Target, a DUF433 domain-containing protein from Haliscomenobacter sp.: MLFIALSNNFMDLNKTAMTALQKVEALLSEFTPGERAMLIQKVADGDAQAFLGIEKTLGVCGGSACIIPTRIPVWSLVASKKLGFNDAELLENYPTLRQQDLDNAWNYYLIYQKEIESKMLQNNEA

Starting binder, a nanobody of 114 residues: QVQLVESGGGLVQAEGSLRLSCLVSGDIDNVFAQGWYRQAPGKQREFVARIYGKTRTEYADSVRGRFTISKDNSKKTLYLQMGSLQPEDTAVYYCRLDLDEPYWGQGTQVTVSS

Predicted complex (target, then binder):
């Protein structure tokens, strides 16, 4: 439920093409409570793939979620987005990144918003 | 490891100008922001200016229009051009680099006399 709800908000911001996520959303009202519990468990078991390329490693980025193999924290990319940088500007500023790295960062933020916003706040405190 | 060394501070008359430099040593490929802060005697350290990415800048209201932040990535150097200096600009000026975490220089003294 949580991942699907966050992904639905993300899809509203980009495009309306029919995706696998939109097909699942259309079927959610037909699920029994037991089927929803099983779906949540299956999604939770599979979430590691949704964050391929992002790791939290002690001694790297202060333990913050970073795009591997770089040392670019997800919080810094999100902070830049909030300052008004678009994806093209970010790729220009960070030549080691690819668009998929940004997409992974945005998906991570959708799920772990409080973690990332806490890191942004810590950086602003001088 | 990253080290920051400020230079260019000194004594200057009111309405004068100075240019501060901050030489960065180490790996800086992934810089989020670079900036200048200052601390006057008996006061808390305060924000002066910051640059994000290639060209996006931000200034404290007290210095807007008088100070200009810039950088030269090929020289790994951050600059602060300070013009129309006033006695209240007297402070130790610190370079800050935001990578995966913040890094600070040791500071350079700027003294503006009447």
């Amino acid at each position: 439920m949580l991942f699907i709800a966050l992904s639905n908000n993300f899809m509203d911001l980009n495009k309306t093409a029919m995706t696998a996520l939109q097909k699942v959303e259309a079927l959610l009202s037909e699920f029994t409570p037991g089927e929803r519990a099983m779906l949540i468990q299956k999604v939770a078991d599979g979430d590691a793939q949704a964050f391929l390329g992002i790791e939290k490693t002690l001694g790297v980025c202060g333990g913050s979620a970073c795009i591997i193999p770089t040392r670019i924290p997800v919080w810094s990319l999100v902070a830049s987005k909030k300052l008004g940088f678009n994806d093209a500007e970010l790729l220009e500023n960070y030549p080691t990144l690819r668009q998929q790295d940004l997409d992974n960062a945005w998906n991570y933020y959708l799920i772990y918003q409080k973690e990332i916003e806490s890191k942004m706040l810590q950086n602003n405190e001088a | 490891q990253v080290q920051l060394v400020e230079s260019g501070g000194g004594l200057v008359q009111a309405e004068g100008s100075l240019r501060l430099s901050c030489l960065v040593s180490g790996d800086i490929d992934n810089v989020f922001a670079q900036g200048w802060y200052r601390q006057a005697p008996g006061k808390q350290r305060e924000f002066v200016a910051r640059i994000y990415g290639k060209t996006r800048t931000e200034y404290a209201d007290s210095v807007r229009g008088r100070f200009t932040i810039s950088k030269d990535n090929s020289k790994k150097t951050l600059y602060l051009q300070m013009g129309s200096l006033q006695p209240e600009d007297t402070a130790v000026y610190y370079c800050r680099l935001d990578l995966d975490e913040p890094y600070w220089g040791q500071g350079t003294q700027v003294t503006v006399s009447s």

The site comprised a helical face of the target, including W75, S76, A79 and L83, and the loops around it. Binder F32 in CDR1 lay on this face, with binder N30 against target I72. From CDR2, Y52 and R56 met target L83 and F85, and K54 formed a salt bridge with target E92. From CDR3, R96 hydrogen-bonded to the backbone of target N123, and D100 paired with target R71.

All structures and effects on binding were predicted by computation, and none was measured. Residues are numbered sequentially along each chain, without an antibody numbering scheme. Each mutant was compared with the template, meaning the best design up to that point.

## Mutant 1: positions 32 and 96

Changing F to T at position 32 together with R to W at position 96 was strongly disfavored by the calculation. In the template, F32 rested on target W75, S76 and A79, and R96 bonded to the target backbone at N123. The mutant could not be placed reliably on the target, and the pair alone did not show which change was responsible.

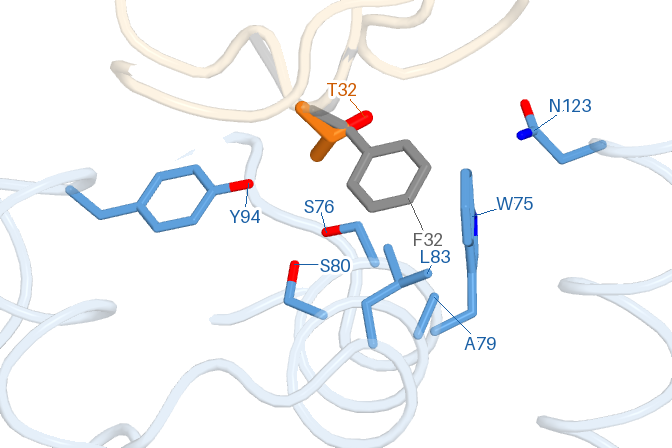
F to T at position 32, laid onto the template's pose near target W75, S76 and A79, with the old side chain gray, the new one orange and target residues blue. In every panel, a dashed line is a polar contact in that particular model; the description keeps to bonds found in a majority of the models.

## Mutant 2: position 32

On its own, F to T at position 32 was also strongly disfavored. The binding geometry again became uncertain, so this change sufficed without the one at position 96. A small, polar threonine probably could not cover target W75, S76 and A79 as the flat phenyl ring had.

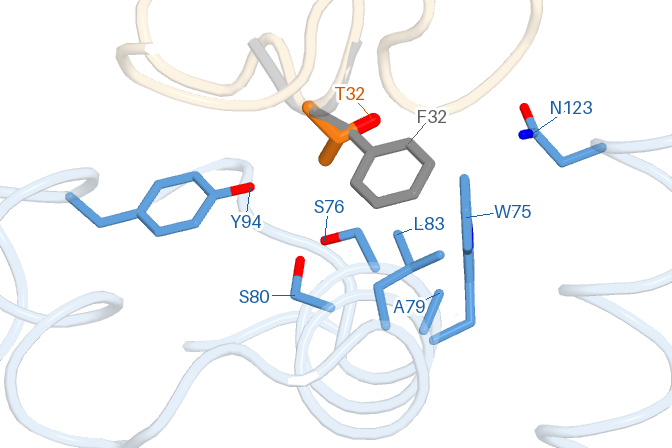
F to T at position 32, overlaid on the template's pose beside target W75, S76, A79 and L83.

## Mutant 3: position 100

The calculation was indifferent to D to E at position 100, and the template was kept. The longer side chain still lay against target C61 and added contact with P73, but it lost the salt bridge to R71. Keeping the negative charge was therefore not enough to keep the ion pair.

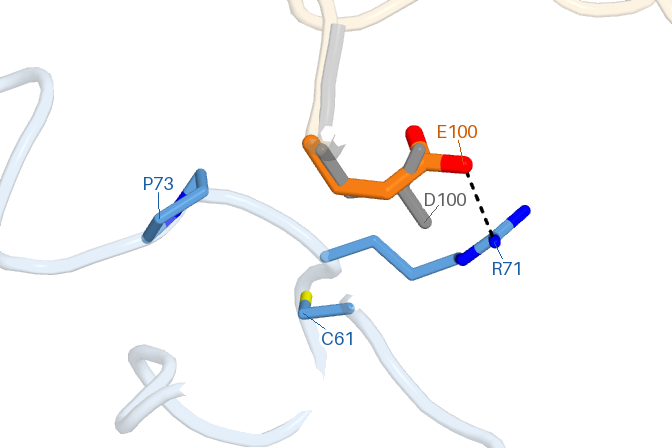
D to E at position 100, with target C61, R71 and P73.

## Mutant 4: position 100

D to A at position 100 was neither favored nor disfavored. Alanine also touched target C61 and P73. The salt bridge to target R71 disappeared, as did the one between binder K54 and target E92, which suggested that neither was essential.

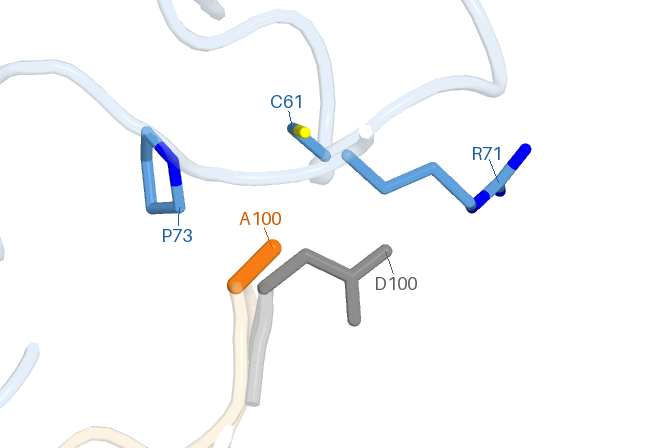
D to A at position 100, near target C61, R71 and P73.

## Mutant 5: positions 32 and 99

Combining F to L at position 32 with L to F at position 99 was heavily disfavored. F32 had covered the helical face, whereas L99 had only grazed target P73 and W75. No dependable arrangement emerged for the mutant. Loss of the ring at position 32 was a plausible cause, although the changes were not separated.

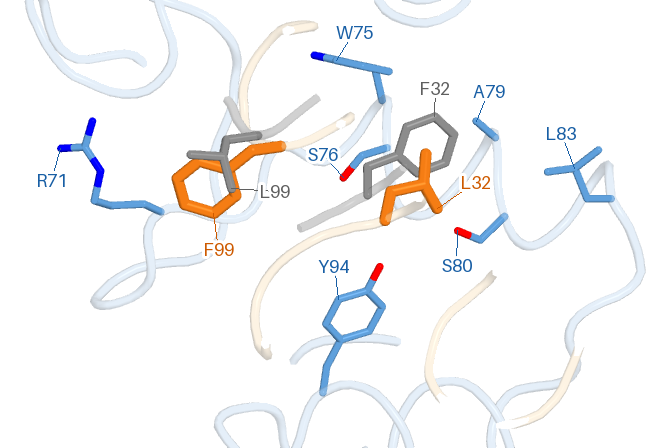
F to L at position 32 and L to F at position 99, with target R71, W75, S76 and A79.

## Mutant 6: position 52

The calculation disfavored Y to I at position 52. The tyrosine had lain against target L83 and F85, and with isoleucine the binder's placement was uncertain. This nonpolar patch may have needed the reach and flat surface of a ring as well as hydrophobicity.

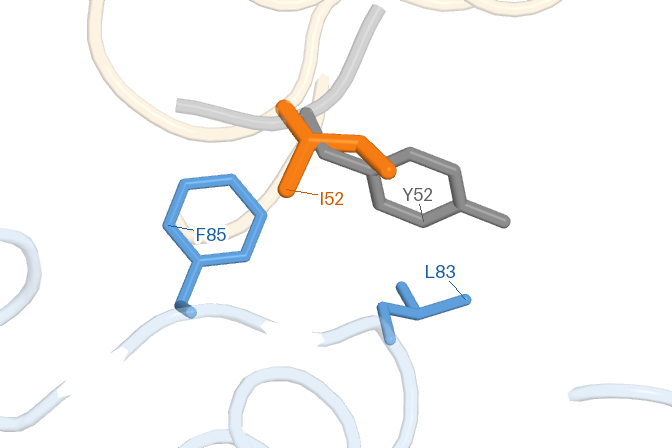
Y to I at position 52, beside target L83 and F85.

## Mutant 7: position 99

L to K at position 99 was favored, and this mutant became the template. Leucine had brushed target P73 and W75, and lysine brushed only P73. Elsewhere, binder N30 gained contact with target Y94 and a hydrogen bond to target T96, while binder D100 lost its salt bridge. The lysine's own contacts did not explain the gain, which may have been indirect.

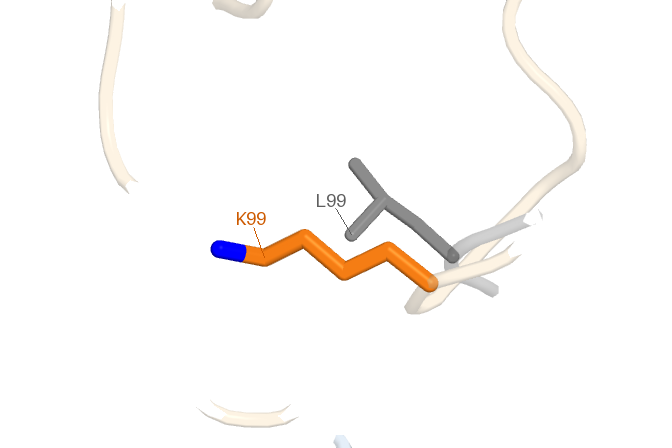
L to K at position 99, with no target residue close enough to be drawn.

## Mutant 8: position 100

In the K99 template, D to L at position 100 was strongly disfavored. The aspartate had sat against target C61, and the leucine mutant had no well-defined position on the target. Since alanine had been tolerated earlier, added nonpolar bulk seemed a likelier cause than lost charge.

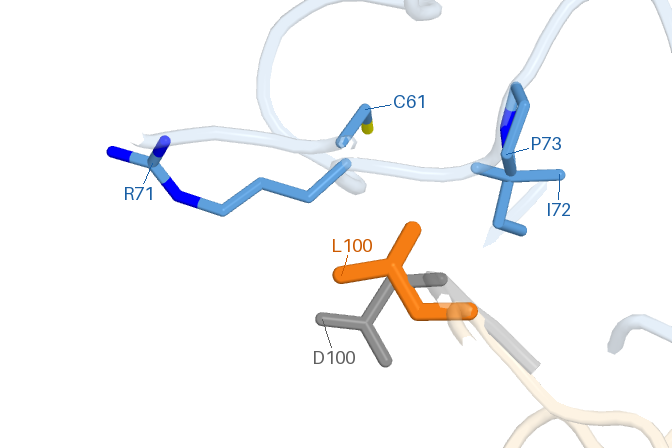
D to L at position 100, with target C61, R71, I72 and P73.

## Mutant 9: position 100

D to V at position 100 was likewise disfavored by a wide margin. Replacing the aspartate next to target C61 again left the complex poorly defined. Branched hydrophobic side chains may have fitted badly against these target loops. However, glutamate and alanine had been tested before K99 was introduced, so the template could also have mattered.

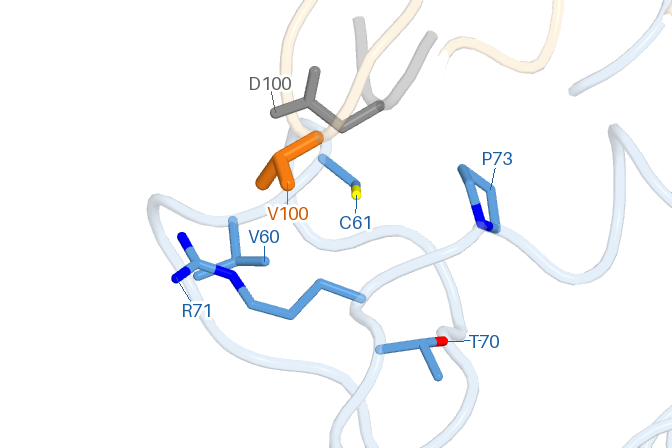
D to V at position 100, near target V60, C61, R71 and P73.

## Mutant 10: position 52

The calculation strongly disfavored Y to K at position 52, and no reliable complex was predicted. The change put a flexible, charged side chain where a ring had met target L83 and F85. Together with the isoleucine result, this pointed to a preference for an aromatic residue.

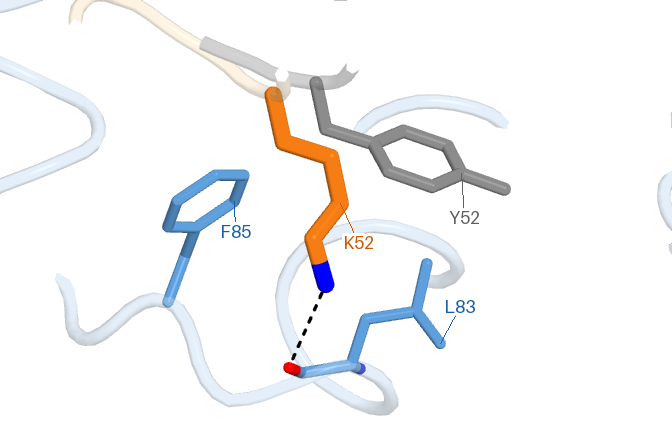
Y to K at position 52, next to target L83 and F85.

## Mutant 11: position 101

E to R at position 101 was disfavored. The glutamate had rested on target C61, but the arginine made no consistent contact. Binder Y37, in the framework, also lost target A126, and binder R96 lost the hydrogen bond it made in this template to the backbone of target E125. The longer, oppositely charged residue may have unsettled CDR3 and loosened the hold on the target's C-terminus.

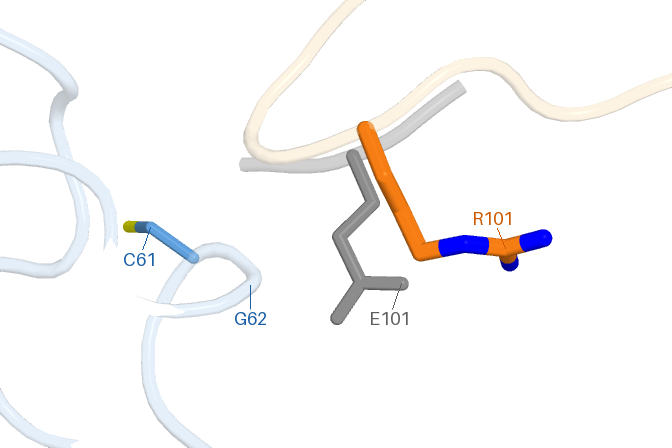
E to R at position 101, with target C61 and G62.

## Mutant 12: position 32

F to M at position 32 was sharply disfavored by the calculation. In this template the ring spanned target W75, S76, A79, S80 and L83, and methionine gave no trustworthy placement. Because methionine is hydrophobic and of similar size, the rigid aromatic shape appeared to matter, consistent with the threonine and leucine mutants.

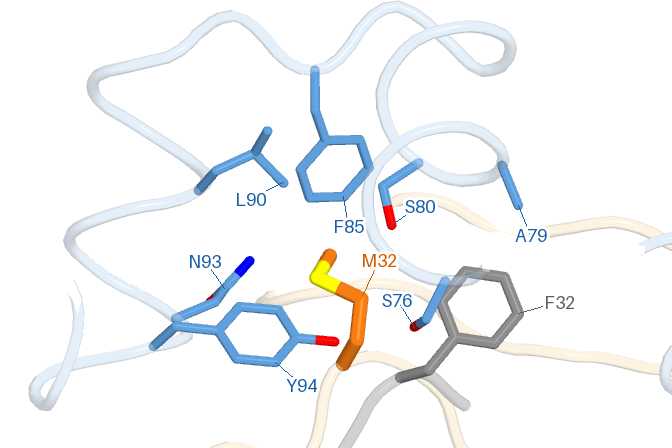
F to M at position 32, with target S76, A79, S80 and F85.

## Mutant 13: position 29

The calculation favored D to V at position 29, which was carried forward with K99 as the new template. This CDR1 aspartate had made no lasting contact, whereas valine settled against target P95. The salt bridge from binder D100 to target R71 also returned. A small nonpolar group probably suited the proline ring better than a carboxylate, which is costly to remove from water.

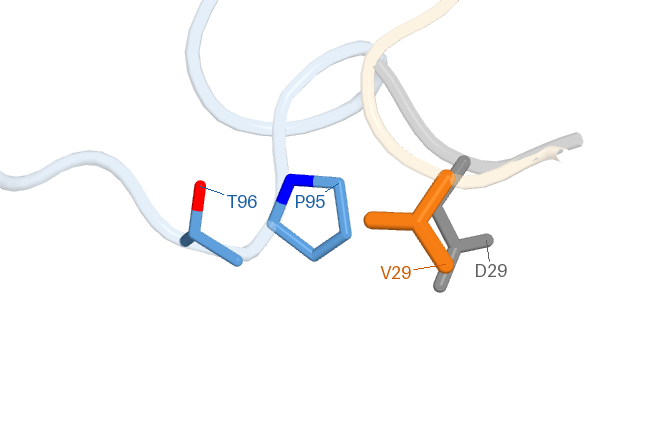
D to V at position 29, beside target P95 and T96.

## Mutant 14: position 96

R to D at position 96 was strongly disfavored. The arginine had hydrogen-bonded to target N123, including its backbone, and without it the binder's position was uncertain. Aspartate is much shorter, oppositely charged and normally unable to donate hydrogen bonds, so it probably could not take over this role.

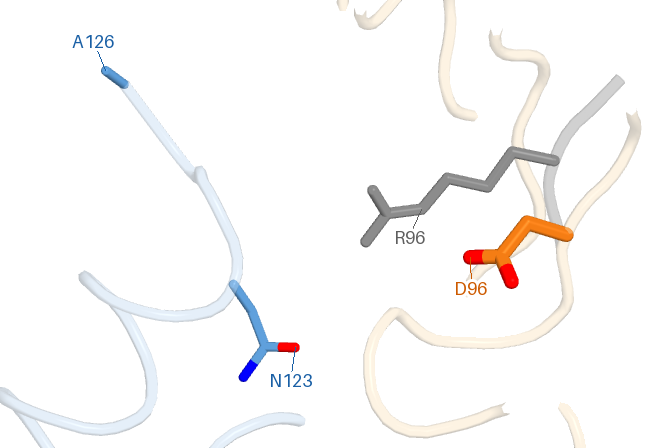
R to D at position 96, with target N123 and A126.

## Mutant 15: position 50

Changing R to Y at position 50, in CDR2, was heavily disfavored and gave no credible complex. The arginine had no persistent contact with the target, so the contacts did not account for the result. It may have supported the nanobody's own loop structure.

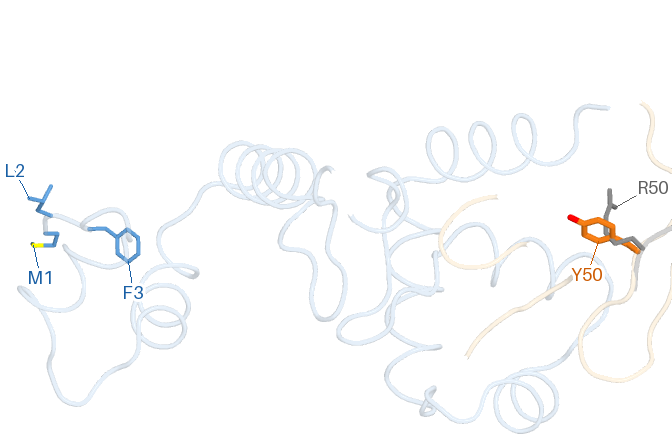
R to Y at position 50, with target M1, L2 and F3.

## Mutant 16: positions 53 and 98

G to Y at position 53 together with D to V at position 98 was favored by the calculation, and both changes were kept. G53 in CDR2 had only skimmed target F85 and N93. Y53 lay against target S80, F85, L90, N93 and Y94 and hydrogen-bonded to S80 and Y94. In CDR3, D98 had grazed target N123, whereas V98 rested on target W75.

The binder shifted, losing the contact of V29 with target P95, that of F32 with target A79, and the hydrogen bond from N30 to target T96. Tyrosine's ring and hydroxyl plausibly suited its partly nonpolar, partly polar surroundings, and valine suited the tryptophan ring. Neither change was tested alone, so the gain belonged to the pair.

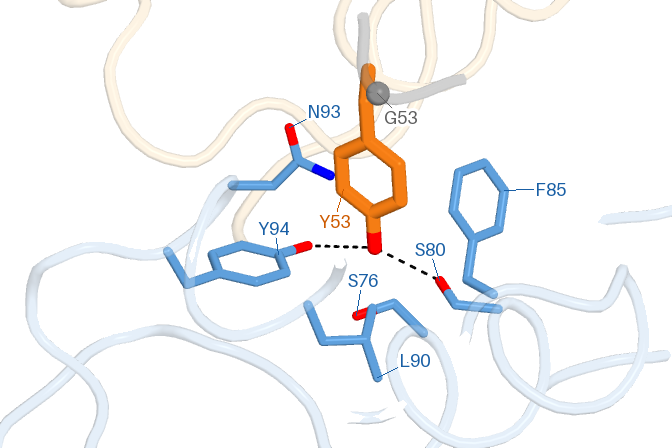
G to Y at position 53, with target S76, S80, F85, L90, N93 and Y94.

## Final design and target preferences

The best design overall carried V29, Y53, V98 and K99. It was strongly favored over the starting binder, and its interface was predicted with confidence.

Final sequence: QVQLVESGGGLVQAEGSLRLSCLVSGDIVNVFAQGWYRQAPGKQREFVARIYYKTRTEYADSVRGRFTISKDNSKKTLYLQMGSLQPEDTAVYYCRLVKDEPYWGQGTQVTVSS

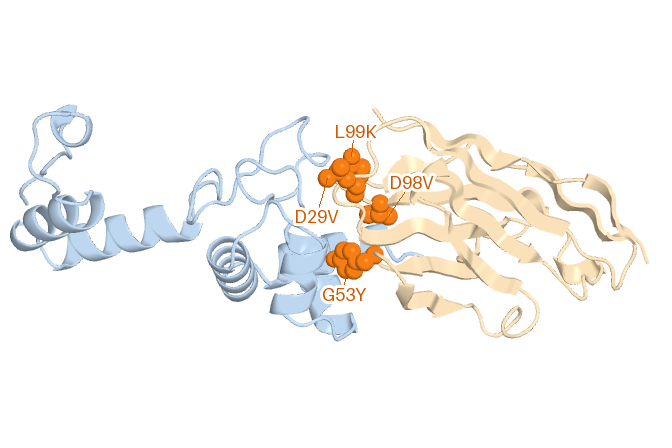
The final complex, with the target pale blue, the binder pale orange and side chains that differ from the start as orange spheres.

The predictions favored an aromatic core, with binder F32 on target W75 and S76 and binder Y52 on target L83 and F85. As a pair, they also favored Y53 between target S80 and Y94 and a small nonpolar V98 on target W75. A long hydrogen-bond donor, R96, was preferred for reaching target N123, while binder R56 retained its bond to the backbone of target L83. At the edges, V29 and K99 were favored, although neither was a main contact in the final complex.

Beside target C61, the predictions favored keeping binder E101 and tolerated D, E or A at binder position 100, whose salt bridge appeared optional. They argued against the non-aromatic replacements tried at positions 32 and 52, L or V at position 100, charge reversal at position 96 or 101, and tyrosine at position 50.